# Substitutions in a minibinder against CutA

The target was the bacterial cation tolerance protein CutA.

Target sequence: MDLLAVFTTVANQGQADALARAAVEQRLAACVQTEAVRSTYRWHDEVTCEPEVRLMFKTSRARYPALEVLLLEQHPYELPAVFALPVVGATPEYLAWLRESLSA

Starting binder sequence: SPIREGMTALEVIRTLRRVSREIGARMRPADQRRFLREQRRLFRPVARAYRRLALQGAPDAEIRRGVLEAAEPMIARQERGAARVNQ

The predicted pose of the binder on its target:
Amino acid sequence: MDLLAVFTTVANQGQADALARAAVEQRLAACVQTEAVRSTYRWHDEVTCEPEVRLMFKTSRARYPALEVLLLEQHPYELPAVFALPVVGATPEYLAWLRESLSA
Amino acid sequence: SPIREGMTALEVIRTLRRVSREIGARMRPADQRRFLREQRRLFRPVARAYRRLALQGAPDAEIRRGVLEAAEPMIARQERGAARVNQ
């Protein structure tokens, strides 16, 4: 199983909880962690800094396309950032749990 | 049509979303907000079709057909939006 950590950000914890619940309930992510972040970026030629909540979804490469589609459907932003990093290693017990969590 | 014969189902979805944004970007702000809101609503059954078929293990060709069938209202609205911004 190719394990991915998939990231997106939302404006607040309520939005994060809604996406996390949807992903886990539909077996598109085995687990989702959230963290408060401050984001600095350029938007319409101005640099802004604002608080956000970042989500990290643990999923498989096989499930990633369906997770992306869920995020495109349900993300509160018009132009959400969605990207993935490969997880290059994990303990066998953790991988087994992930596989079971993503199985119908 | 921006949808090409060789596209995967995911590429179709990404293209539908990109086309919405491209058409919306040519509209006045009030029209853009209404158009993009309508496009989000029309996208929901498309996304559900993708997820259902993918989780059932359907081959990509079947997922693509289901996605395109569910997308007919979304595409029709895009075509009307495109015609309007060209006037």

All structures and binding outcomes here were predicted by a model, and experiments might show something different.

1. L to N at position 10, in the binder's first helix, was computed to be strongly unfavorable. L10 had rested against target P65, and with asparagine the binder could not be placed reliably. A polar amide was probably a poor partner for the nonpolar proline ring.

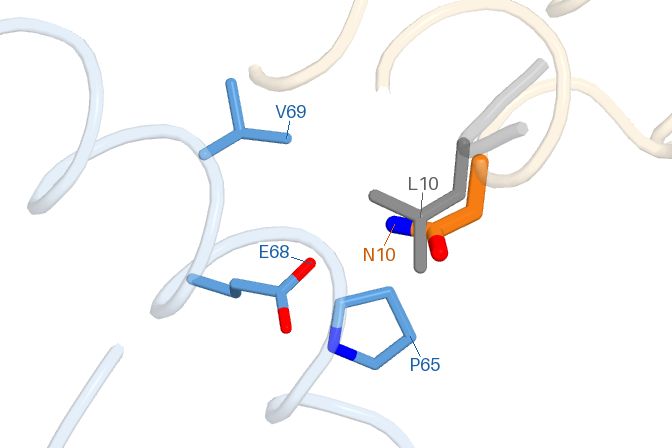
L to N at position 10, with the old side chain in gray, the new one in orange and target P65, E68 and V69 in blue. Each close-up shows one of several predicted models, with close polar atoms joined by dashes; the text counts only contacts that most of the models share.

2. R to H at position 14, in the first helix, left predicted binding about the same, and the parent was kept. The salt bridge to target E68 became a hydrogen bond, suggesting that a polar contact could stand in for the charge pair.

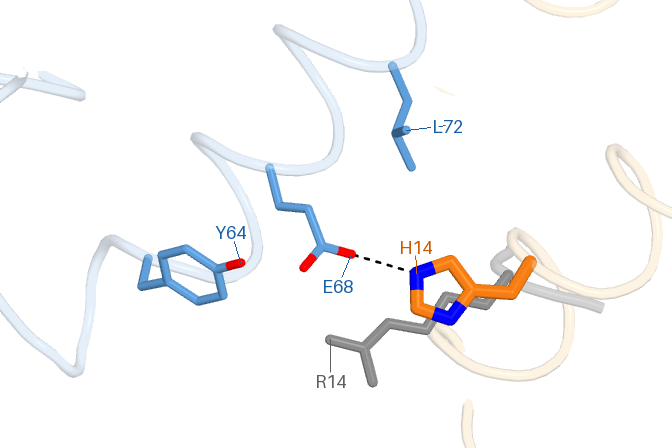
R to H at position 14, beside target Y64, E68 and L72.

3. R to H at position 40 and A to Y at position 47, both in the second helix, gave a far poorer predicted binder. Position 40 lost its salt bridge to target E78. Y47 reached target V69 and L72 as well as alanine's partner E73, while binder I13 lost V69, and binder F43 and the R17 hydrogen bond lost L72. The ring may have crowded its neighbors, but neither substitution was tested alone.

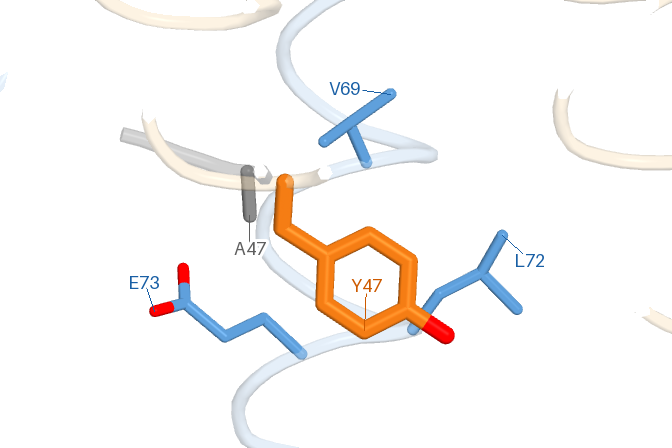
A to Y at position 47, with target V69, L72 and E73.

4. The variant with F to H at position 43, in the second helix, was a much poorer predicted binder. F43 had lain against target L72 and E73, whereas histidine yielded no dependable model of the complex. The smaller, more polar ring probably covered the leucine less well.

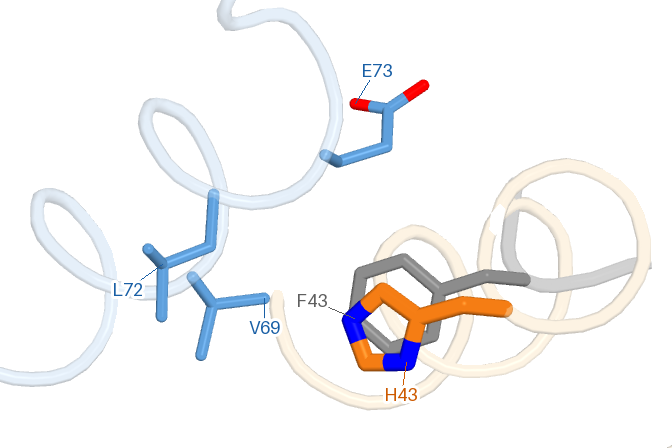
F to H at position 43, near target V69, L72 and E73.

5. Together, F to Y at position 43 and Y to V at position 50, also in the second helix, were computed to be highly unfavorable. Y43 traded target L72 for V69, while V50 kept target P65 and A66 but no longer reached V69. Binder L10 and A54 gained contacts, but R17, R21 and R40 lost interactions with target L72, L79 and E78, respectively. Either substitution could have shifted the binder.

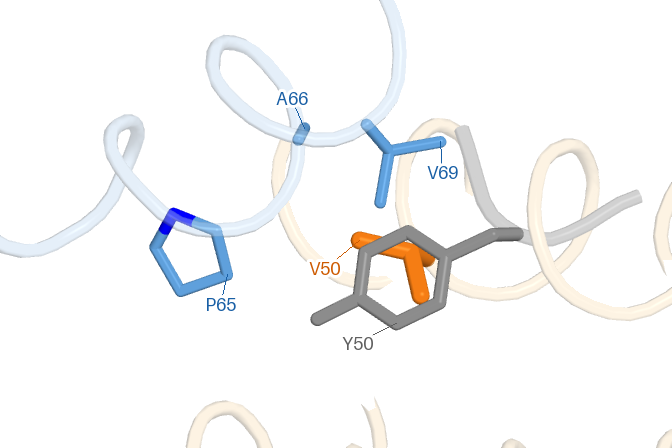
Y to V at position 50, with target P65, A66 and V69.

6. Y to F at position 50 produced a better predicted binder, which became the parent. Both rings sat against target P65, A66 and V69, so the contacts alone did not explain the gain. This nonpolar patch may have suited a ring with no hydroxyl to bury.

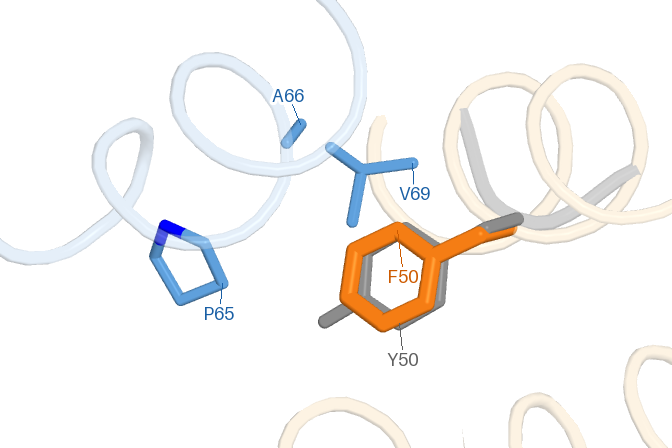
Y to F at position 50, with target P65, A66 and V69.

7. Against the new parent, F to L at position 50 was computed to be very unfavorable. Leucine touched the same target residues, but contacts elsewhere rearranged: binder R17 lost its hydrogen bond to the target L72 backbone, and binder R21 left target L79. The aromatic ring may have been setting how the helices lay on the target.

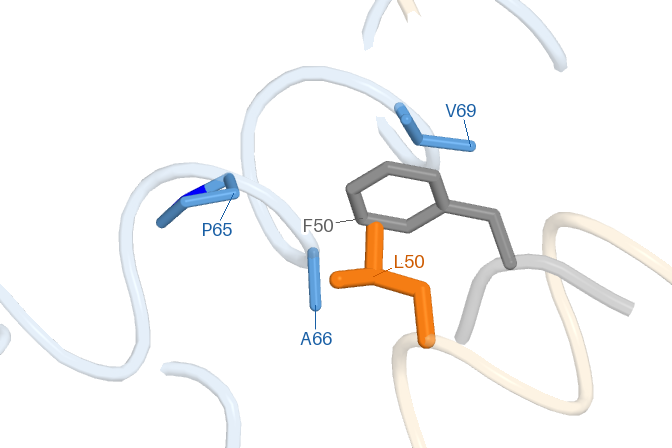
F to L at position 50, with target P65, A66 and V69.

8. L to V at position 10 made a far poorer predicted binder. In the parent, L10 pressed against target P65 and E68, which valine only grazed. The side chain remained nonpolar but was apparently too short.

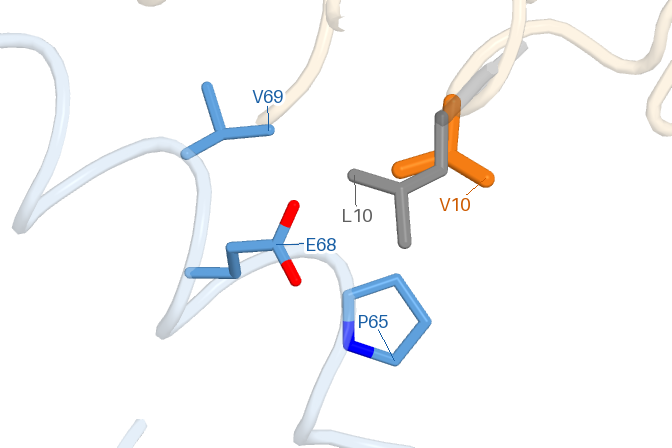
L to V at position 10, near target P65, E68 and V69.

9. L to Y at position 10 was computed to be strongly unfavorable. Tyrosine kept leucine's partners and added a hydrogen bond to target E68, and binder R40 gained one to the target H75 backbone. However, binder R17 lost its bond to target L72, and binder R21 lost target L79. Fitting the larger ring probably displaced the rest of the first helix.

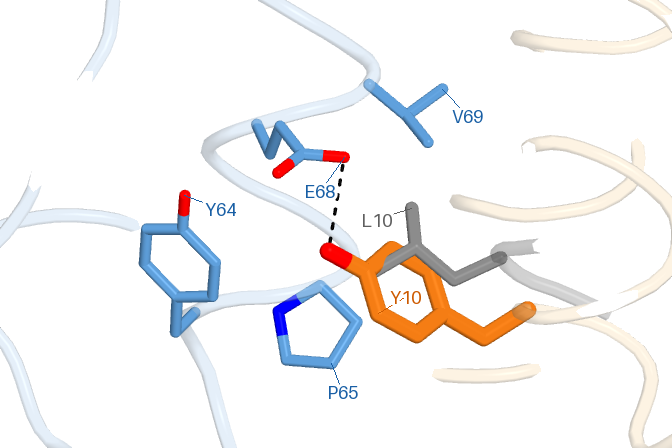
L to Y at position 10, among target Y64, P65, E68 and V69.

10. Combining R to M at position 17, in the first helix, with A to F at position 47 gave a much poorer predicted binder. M17 still touched target L72 but could not donate a hydrogen bond to its backbone. F47 added target V69, while binder F43 lost target L72 and E73, and binder R51 lost its bond to target Q26. Crowding at position 47 was again plausible, though not isolated.

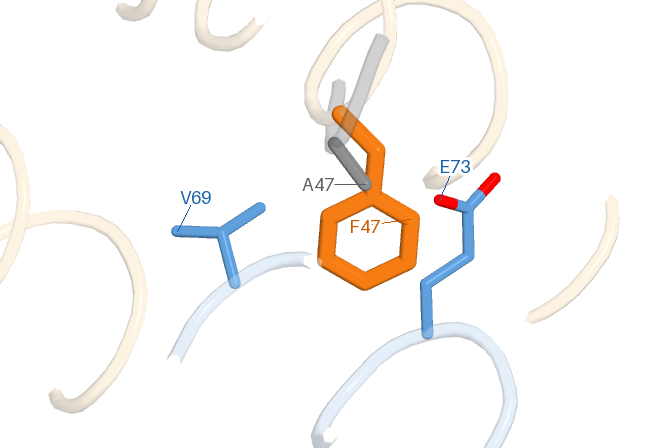
A to F at position 47, beside target V69 and E73.

11. R to L at position 14 was computed to be highly unfavorable. The salt bridge disappeared, and leucine only brushed target E68 and L72. Binder L10 also came away from target P65 and E68, suggesting that the polar contact had held this end of the helix down.

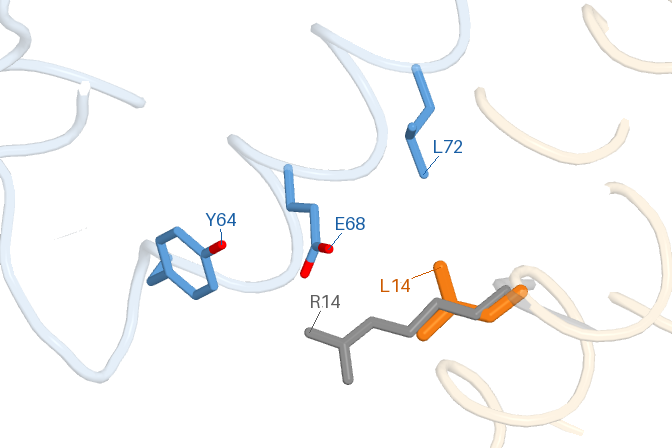
R to L at position 14, with target Y64, E68 and L72.

12. With L to A at position 10, the variant was a far poorer predicted binder. No reliable placement on the target emerged. A methyl group presumably could not fill the space that leucine occupied against target P65 and E68, consistent with the valine result.

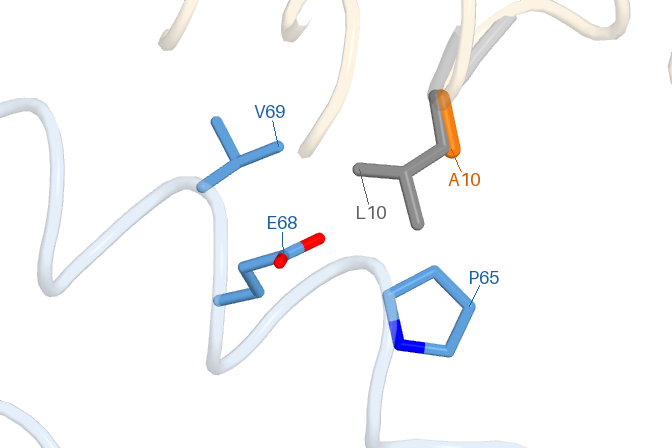
L to A at position 10, near target P65, E68 and V69.

13. E to R at position 69, in the binder's third helix, was computed to be roughly neutral and was not kept. Neither side chain made lasting contact with the target, which probably explained why reversing the charge mattered little.

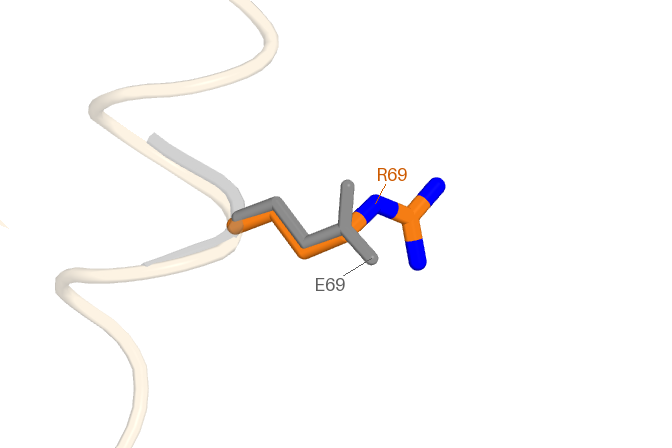
E to R at binder position 69, with no target residue close enough to show.

14. R to I at position 51, in the second helix, was computed to be favorable and was carried forward. Arginine had touched target L70, hydrogen-bonded to Q26 and formed a salt bridge with E73. Isoleucine lay against target V69 and L70, while binder R48 took over the bond to Q26. The gain plausibly came from matching nonpolar surfaces while a neighbor supplied the polar contact.

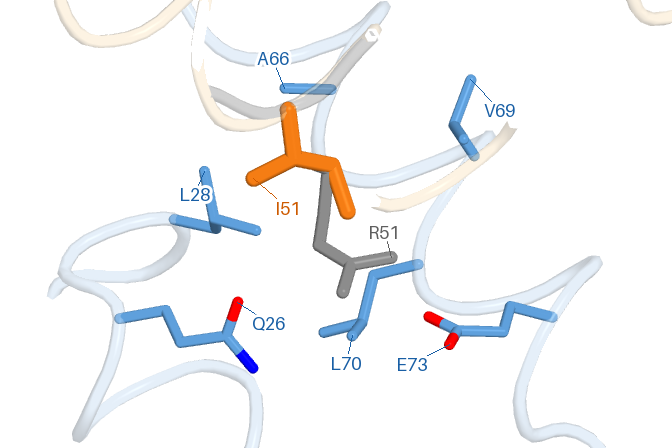
R to I at position 51, among target Q26, L28, A66, V69, L70 and E73.

15. R to V at position 17 with S to R at position 20, both in the first helix, gave a better predicted binder and the next parent. V17 gave up the backbone hydrogen bond and scarcely reached target L72. Where serine had made no stable contact, R20 formed a salt bridge with target E78. Binder L36 also settled against E78, and binder I51 against target L28. The new charge pair may have outweighed the lost bond, but the substitutions were not separated.

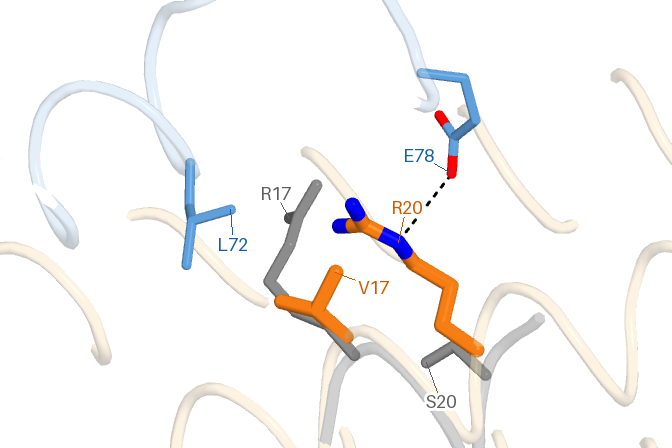
R to V at position 17 and S to R at position 20, with target L72 and E78.

16. R to M at position 14 resulted in a much poorer predicted binder. Methionine lay against target E68 and L72 without a salt bridge, and binder L10 lost target P65 and E68. Taken with histidine and leucine, this suggested that position 14 needed a polar bond to E68 as well as reach.

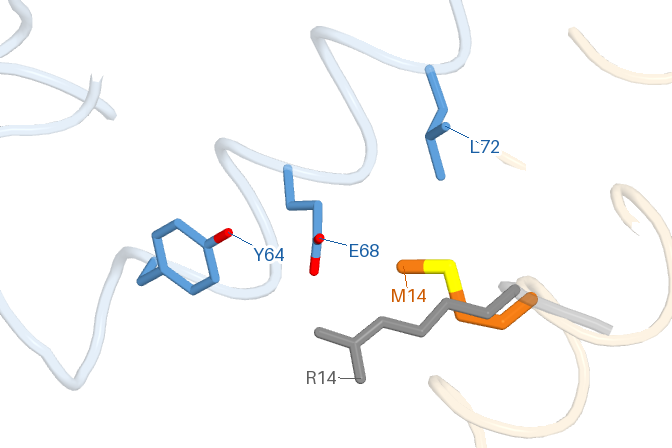
R to M at position 14, beside target Y64, E68 and L72.

17. L to V at position 55, in the second helix, made little difference to predicted binding, so the parent stayed. Valine kept target R63 but lost target L28, and binder L36 lost target E78. Binder I51 also touched L28, which may have made the shorter side chain tolerable.

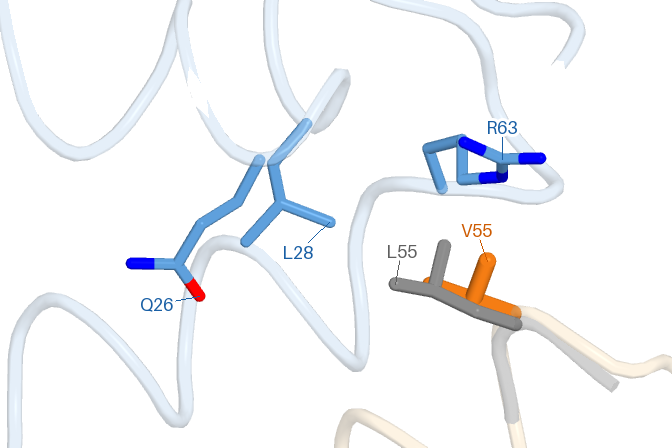
L to V at position 55, near target Q26, L28 and R63.

18. R to S at position 28, in a binder loop, was computed to be about neutral and was not adopted. Neither residue engaged the target consistently, so there was apparently little to lose.

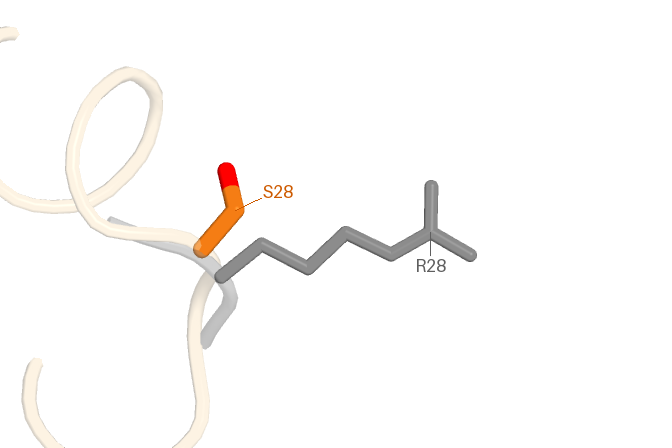
R to S at binder position 28, with no target residue near enough to draw.

The best design was variant 15, a far better predicted binder than the start. It carried R to V at position 17, S to R at position 20, Y to F at position 50 and R to I at position 51, and its interface was modelled with confidence.

Final binder sequence: SPIREGMTALEVIRTLVRVRREIGARMRPADQRRFLREQRRLFRPVARAFIRLALQGAPDAEIRRGVLEAAEPMIARQERGAARVNQ

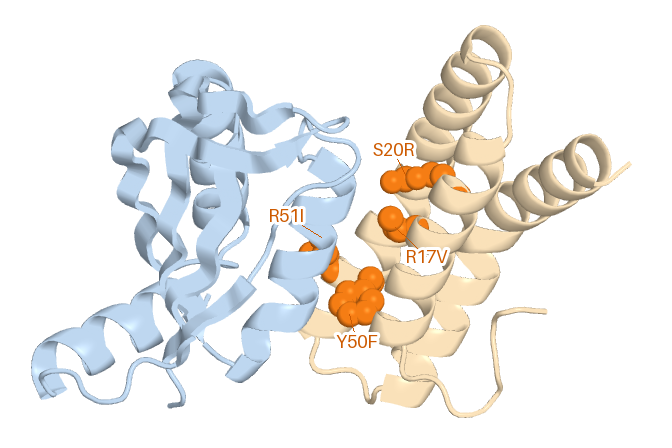
The final complex, with the target in pale blue, the binder in pale orange and side chains that differ from the start as orange spheres.

The predictions favored closely fitted nonpolar side chains over the target's helical surface from P65 to E73. On the binder, these were leucine at position 10, phenylalanine at positions 43 and 50, and isoleucine at position 51, supported by I13. Around them, the predictions favored polar partners for the target's glutamates: arginine or histidine at binder position 14 for E68 and, in the best design, binder R20 and R40 for E78 and binder R48 for E73 and nearby Q26.

The predictions disfavored shorter, polar or bulkier replacements for binder L10, nonpolar residues at position 14, histidine at position 43 and loss of the ring at position 50. Alanine looked safer than an aromatic residue at position 47, although that evidence came only from paired substitutions. An added contact did not improve predicted binding in the variants where several established ones were lost, and substitutions away from the interface changed little.